# Tuning a nanobody against a Chitinophaga AbrB/MazE/SpoVT protein

Our target is an AbrB/MazE/SpoVT family DNA-binding domain-containing protein from Chitinophaga: MSQFQVKVGGHEIGVTQSDENTFIVRLPDKTIHLVRKQDNEGANHWFEEGKDNETPQLSDLGTAIEKHLLSN

Our starting binder is this nanobody: QVQLQESGGGLVQAGGSLRLSCAASGTTLRYAITGWYRQAPGKEREFVAAINSPRFIDYADSVKGRFTISRDNAKNTVYLQMNSLKPEDTAVYYCAVKRWDSSLGSYSVYWGQGTQVTVSS

This is the structural model for those sequences.
């Protein structure tokens, strides 16, 4: 597992990459499991595991994770 | 067995253009971070460009506005379009693929053999 921190909305958020497209995200109030899925155009979409929700909050977390992966 | 095959290098006049390709086999580029690095004689290998996904792309300052990285998932190939080439761009260009390895629980990095780009004035 790979562990790192990202900054979202002024908060330092702990992230563990558990597999290629799965991430455990430790928010201030809860821990969530993110799943990344790429569409046919190559863009990534971010969902909570077991749900079909794309929210601005999940997208913000995904953006921070993608920026981290690009630089590290 | 992962193999990366660069192509598209050669000799070009200053101001000219080249398009480099890196075709991957034995892995998929779909979720990988892929990039280009270059090394001139007597210098350290330096970063040129990287792509995670179409909206998450990075460039070295020295190539911004002149070089464009892209990836075609269907062809399992990453490209570097190099425009307005300068003699300072002369180097061996290497493709690199950073891909999650589930058996290791971490990333592995794979390198191509390199393609020579020579820009004459």
């Amino acid at each position: 597992m790979s562990q790192f921190q990202v900054k979202v909305g002024g908060h330092e958020i702990g992230v563990t990459q558990s597999d290629e497209n799965t991430f455990i995200v430790r928010l201030p109030d809860k821990t969530i499991h993110l799943v990344r899925k790429q569409d046919n155009e190559g863009a990534n979409h971010w969902f909570e595991e077991g749900k079909d929700n794309e929210t601005p909050q999940l997208s913000d977390l995904g953006t921070a994770i993608e920026k981290h992966l690009l630089s590290n | 067995q992962v193999q990366l095959q660069e192509s598209g290098g050669g000799l070009v006049q200053a101001g000219g253009s080249l398009r480099l390709s890196c075709a991957a086999s034995g892995t998929t580029l779909r979720y990988a971070i892929t990039g280009w690095y270059r090394q001139a004689p007597g210098k350290e290998r330096e970063f040129v460009a990287a792509i995670n996904s179409p909206r998450f792309i990075d460039y070295a300052d020295s190539v911004k506005g002149r070089f464009t990285i892209s990836r075609d998932n269907a062809k399992n190939t990453v490209y570097l379009q190099m425009n307005s080439l300068k003699p300072e761009d002369t180097a061996v260009y290497y493709c690199a693929v950073k891909r999650w390895d589930s058996s290791l629980g971490s990333y592995s990095v794979y390198w191509g053999q390199g393609t020579q780009v020579t820009v004459s004035s």

The site spans the target's acidic Asp19 and Glu20, a strand carrying Arg36 to Gln38, and a helix presenting Glu66, Leu69 and Leu70. Numbering is sequential along each chain, not an antibody scheme. Every structure and binding effect here comes from computation, not experiment. Each round mutates the best design so far, which we call the template.

## Round 1: Y31H/Y107R

For this binder, Y31H/Y107R is predicted to hinder binding. Tyr31, in CDR1, lies against target Glu20, Asn21, Arg36 and Gln38; the smaller histidine keeps only Glu20 and Gln38. In CDR3, Arg107 gives up tyrosine's hydrogen bond to target Gln17 for backbone bonds at Leu69 and Asn72. Either change could be responsible.

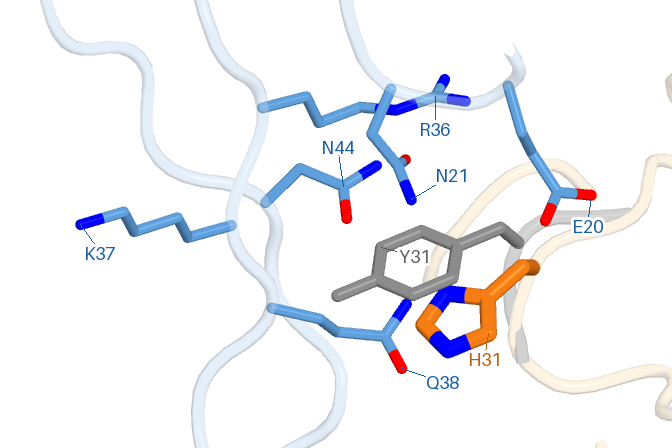
Y31H near target Glu20, Arg36 and Gln38, with the old side chain gray, the new one orange and target residues blue. Only one of the repeated predictions is pictured each time, with dashes for its possible hydrogen bonds; the discussion ignores those that don't recur across predictions.

## Round 2: F56N/D58F

In terms of predicted binding, F56N/D58F is a long step backward from the template. In CDR2, Phe56 normally covers the target helix at Thr63, Glu66 and Lys67, while Asp58 meets Leu70. The variant cannot be placed reliably, so lost aromatic packing and crowding at Leu70 are only guesses.

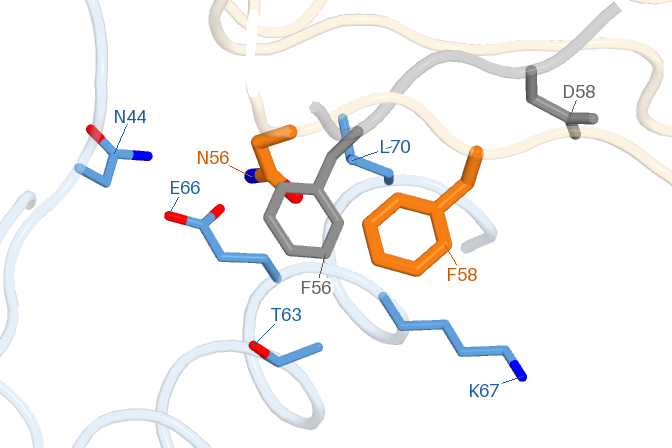
F56N/D58F beside target Thr63, Glu66, Lys67 and Leu70.

## Round 3: Y31K/S53G

If the binder is given Y31K/S53G, it is predicted to bind much worse. Lysine replaces a broad ring with a flexible, charged chain, and glycine removes the CDR2 hydroxyl that bonds to target Glu66. No trustworthy arrangement emerges to show which matters more.

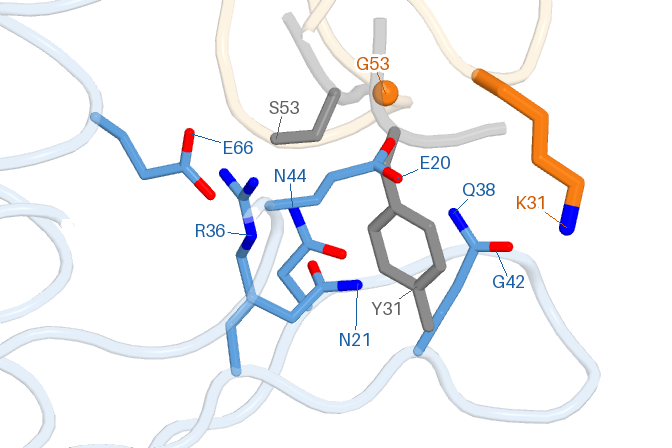
Y31K/S53G near target Glu20, Gln38 and Glu66.

## Round 4: Y31H/P54S

Applied to the template, Y31H/P54S is computed to be roughly binding-neutral. His31 only grazes target Glu20, while Ser54 trades proline's packing on Gly42 for a hydrogen bond to Asn44. The nanobody shifts, bringing its Phe47 and Ala50 onto target Leu70, which may compensate. We keep the template.

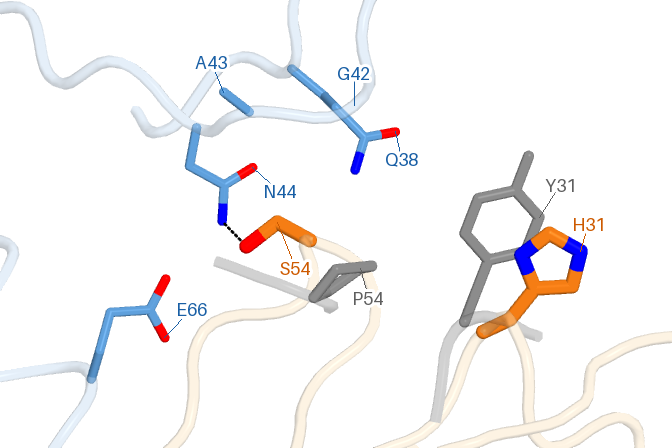
Y31H/P54S near target Gln38, Gly42 and Asn44, with the old binder overlaid on the new pose.

## Round 5: W100R/G105V

Judged against the template, the W100R/G105V variant's predicted hold is far looser. In CDR3, Trp100 spreads over target Ser2, Gln17, Asp19 and Glu20, and Gly105 bonds backbone to backbone with Met1. The new pose is uncertain. Arginine may fill that surface poorly despite its complementary charge, or valine may strain the loop.

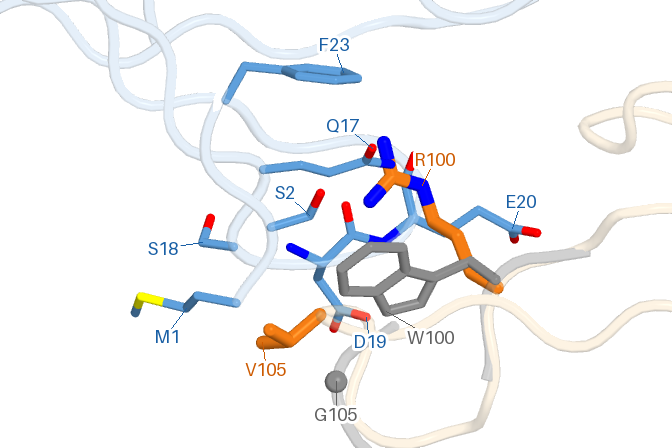
W100R/G105V overlaid on the template's pose, near target Met1, Gln17, Asp19 and Glu20.

## Round 6: I33W/K98V

For this binder, I33W/K98V is expected to hinder binding severely. Ile33 in CDR1 rests on target Leu69, and Lys98 in CDR3 hydrogen-bonds to the backbone of Leu69 and Asn72. Tryptophan may be too bulky, and valine's side chain cannot donate those bonds, but we have no dependable pose to check.

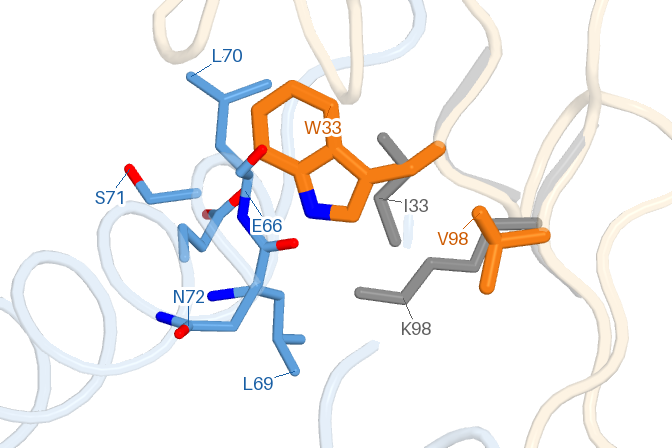
I33W/K98V overlaid on the template's pose, near target Leu69, Leu70 and Asn72.

## Round 7: Y31Q/I57M

In modelled binding, Y31Q/I57M is a step backward. Gln31 merely brushes target Glu20 and Gln38, while binder position 57, in CDR2, skims Leu70 with either side chain. The contacts point toward the lost tyrosine packing, without isolating it.

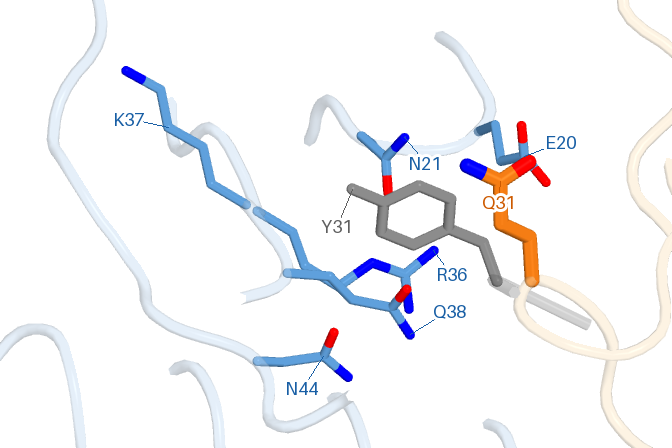
Y31Q near target Glu20, Arg36 and Gln38.

## Round 8: R30S/R99K

Given R30S/R99K, the binder is predicted to bind better. Ser30, in CDR1, gives up arginine's packing and hydrogen bond at target Gln38, while Lys99, in CDR3, preserves the salt bridge to Glu20. The binder's Tyr31 gains contact with target Lys37 and a bond from its own backbone to Arg36, perhaps because its smaller neighbour lets it settle. This becomes our template.

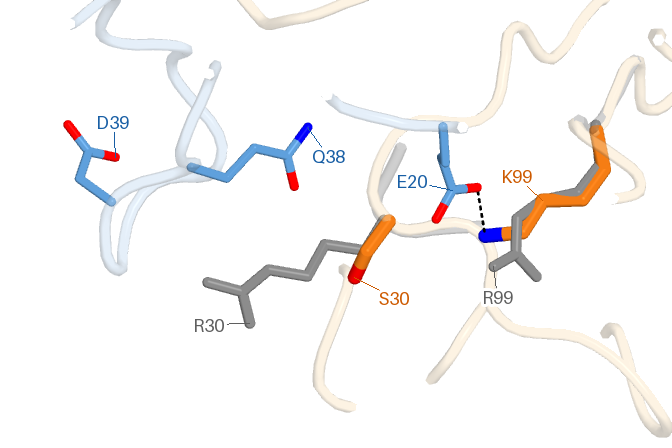
R30S/R99K near target Glu20, Gln38 and Asp39.

## Round 9: Y31L/S53H

Applied to the new template, Y31L/S53H strongly disfavors predicted binding. Leu31 makes no lasting contact where tyrosine bridged the target's loop and strand. His53 loses serine's bond to target Glu66 and just reaches Asn44. Binder Phe56 also slips off Thr63, suggesting a wider disturbance.

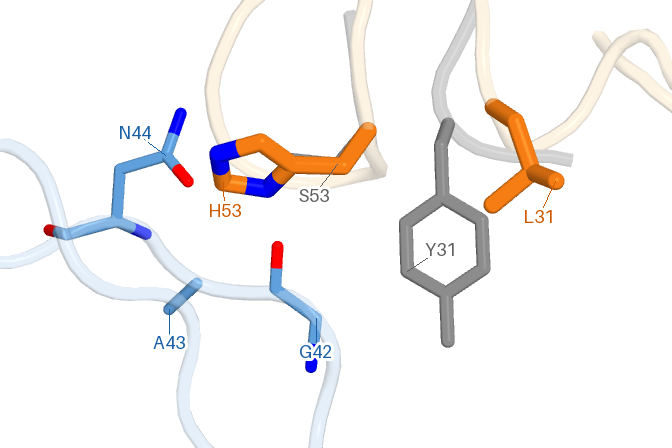
Y31L/S53H near target Gly42, Ala43 and Asn44, with the old binder overlaid on the new pose.

## Round 10: Y31R/N52L

Judged against the template, Y31R/N52L has a much looser modelled hold. Arg31 bonds to target Asn21 and touches Gln38, covering less than tyrosine. Leu52, in CDR2, leans on target Glu66 without asparagine's hydrogen bond to its backbone. The binder also loses Ser53's bond to Glu66 and Lys99's salt bridge, so both acidic anchors appear weakened.

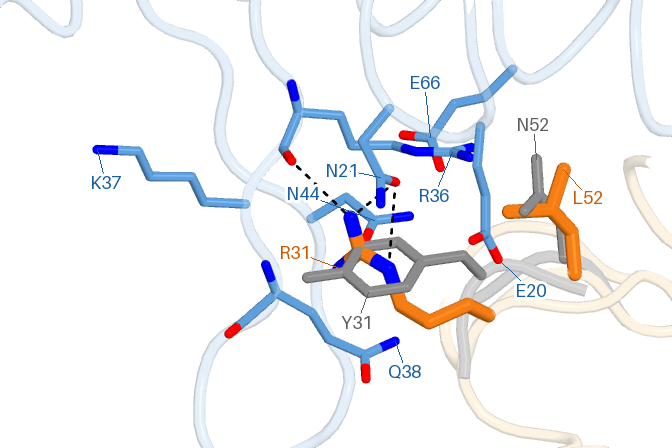
Y31R/N52L near target Asn21, Gln38 and Glu66.

## Round 11: I33V/S102D

For this binder, I33V/S102D is predicted to help binding. Val33 touches target Leu70 as well as Leu69, and binder Asn52 now bonds to the Glu66 side chain. In CDR3, Asp102 loses serine's bond to target Asp19, and Trp100 loses its own bond to that residue. A snugger fit at the helix may outweigh those losses, though neither mutation is tested alone. Both carry forward.

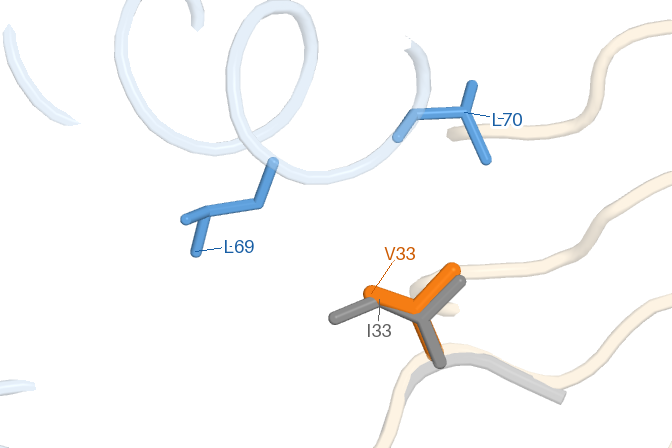
I33V beside target Leu69 and Leu70.

## Round 12: N52T/K98N

In terms of expected binding, N52T/K98N falls behind the template. Thr52 still bonds to target Glu66 and touches Leu70, but the shorter Asn98 loses lysine's backbone bonds at Leu69 and Asn72. Binder Val33 also leaves Leu70. Lysine's reach may be what is missing.

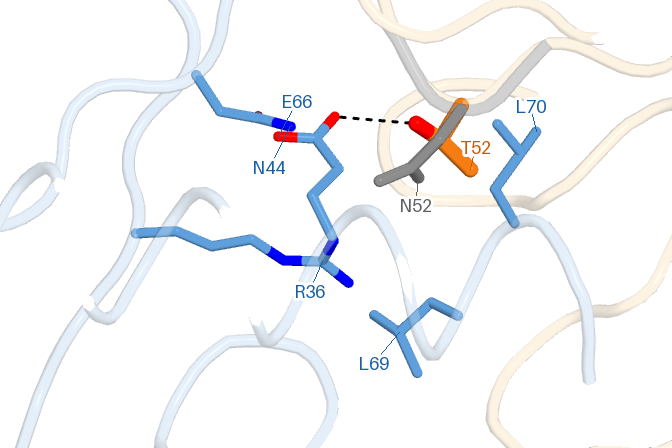
N52T near target Glu66, Leu69 and Leu70.

## Round 13: N52S/P54W

With N52S/P54W, the binder is expected to bind far worse. Asn52 links target Glu66 and Leu70, and Pro54 sits against the Gly42–Ala43 stretch. Serine may be too short, or tryptophan too large; the model finds no convincing placement.

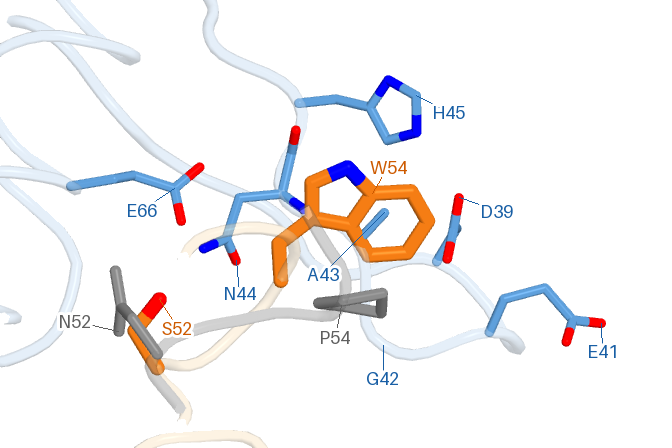
N52S/P54W overlaid on the template's pose, near target Gly42, Ala43 and Glu66.

## Round 14: Y31L/K99S

Applied to the template, Y31L/K99S is computed to disfavor binding heavily. Leu31 retains only target Glu20 from tyrosine's broad footprint, and uncharged Ser99 forfeits the salt bridge to that glutamate. New bonds from binder Ser30 to target Gln38 apparently cannot compensate.

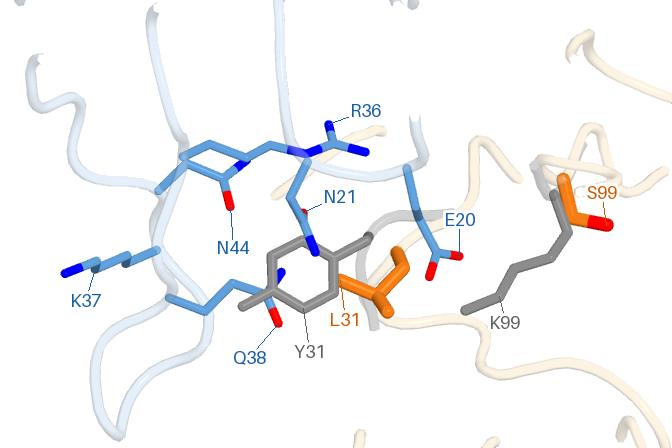
Y31L/K99S near target Glu20, Arg36 and Gln38.

## Round 15: S30R/V33I

Judged against the template, the S30R/V33I variant's predicted hold is looser. Both positions return to their starting residues. Arg30 makes only glancing contacts, as serine did, and Ile33 meets both target leucines, as valine did. Binder Pro54 loses target Ala43, but the contacts explain little. At least one of the smaller side chains seems to matter.

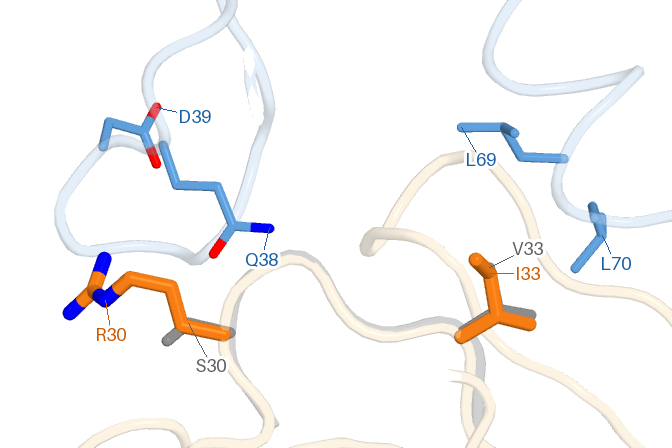
S30R/V33I near target Gln38, Asp39, Leu69 and Leu70.

## Round 16: Y31Q/D58M

For this binder, Y31Q/D58M is expected to hinder binding. Gln31 bonds to target Arg36 and Asn44 but loses tyrosine's packing on Asn21 and Lys37. Met58 meets target Leu70 just as aspartate did. New hydrogen bonds may be a poor exchange for the ring.

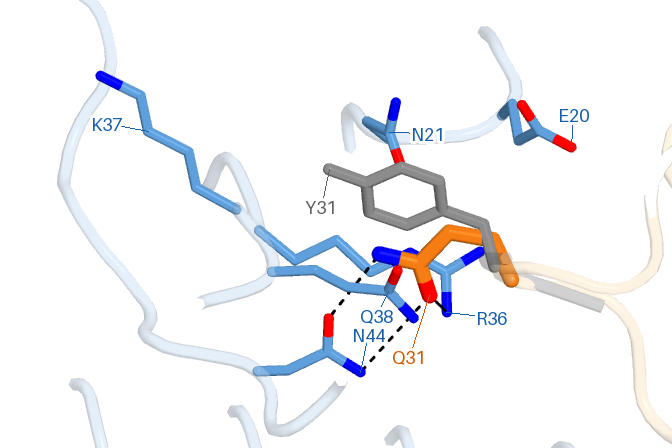
Y31Q near target Glu20, Arg36, Gln38 and Asn44.

## Round 17: F56Y/K99Q

In predicted binding, F56Y/K99Q is a large step backward. Tyr56 gains a hydrogen bond to target Thr63 but loses phenylalanine's contact with Lys67. Neutral Gln99 only grazes target Glu20, and binder Ser53 lets go of Glu66. The missing salt bridge is a plausible cause, though the added hydroxyl could contribute.

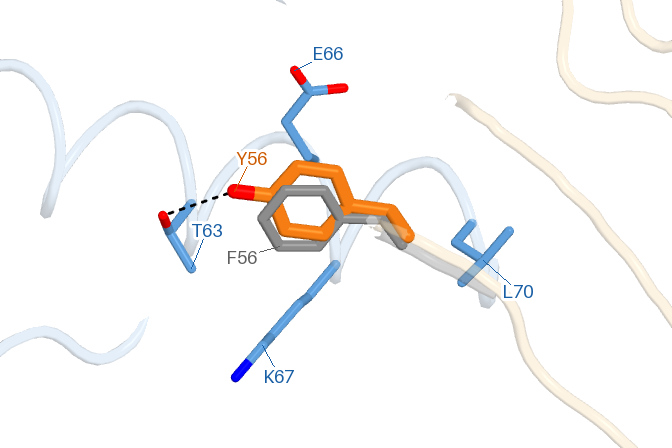
F56Y beside target Thr63, Glu66 and Lys67.

## What this target wants

Our best design, from round 11, carries R30S/I33V/R99K/S102D and has a confidently modelled interface, with far better predicted binding than the start: QVQLQESGGGLVQAGGSLRLSCAASGTTLSYAVTGWYRQAPGKEREFVAAINSPRFIDYADSVKGRFTISRDNAKNTVYLQMNSLKPEDTAVYYCAVKKWDDSLGSYSVYWGQGTQVTVSS

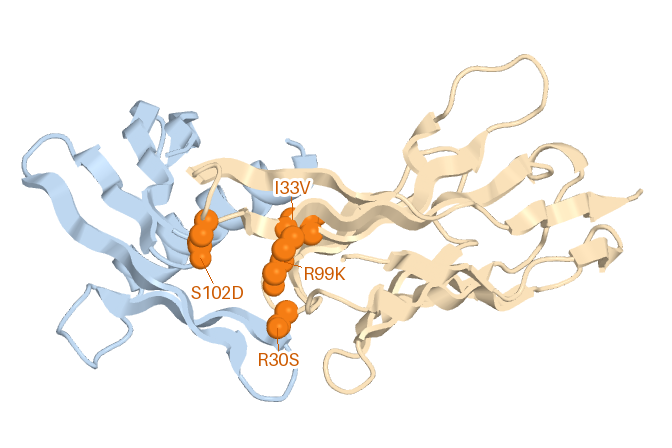
The final complex, with the target pale blue, the binder pale orange and the changed side chains as orange spheres.

Because mutations came in pairs, preferences at single positions remain inferences. Around the target's Glu20 and Arg36–Gln38 strand, the predictions favor a broad tyrosine at binder position 31, a small neighbour at 30 and a positive charge at 99. Framework Asn73 bonds to target Gln38, while the binder's Trp100, Gly105 and Tyr107 hold the patch around target Met1, Gln17 and Asp19.

Along the target helix, they favor a compact hydrophobic residue at binder position 33, hydrogen-bond donors at 52 and 53 for Glu66, phenylalanine at 56, and lysine at 98 to reach the backbone at the helix's end.

They argue against tryptophan at 33 or 54, neutralizing 98 or 99, and replacing the aromatic rings. Variants lacking Tyr31 at best break even, and only with a shifted pose. In these models, modest trimming that preserves the rings and the salt bridge fares best.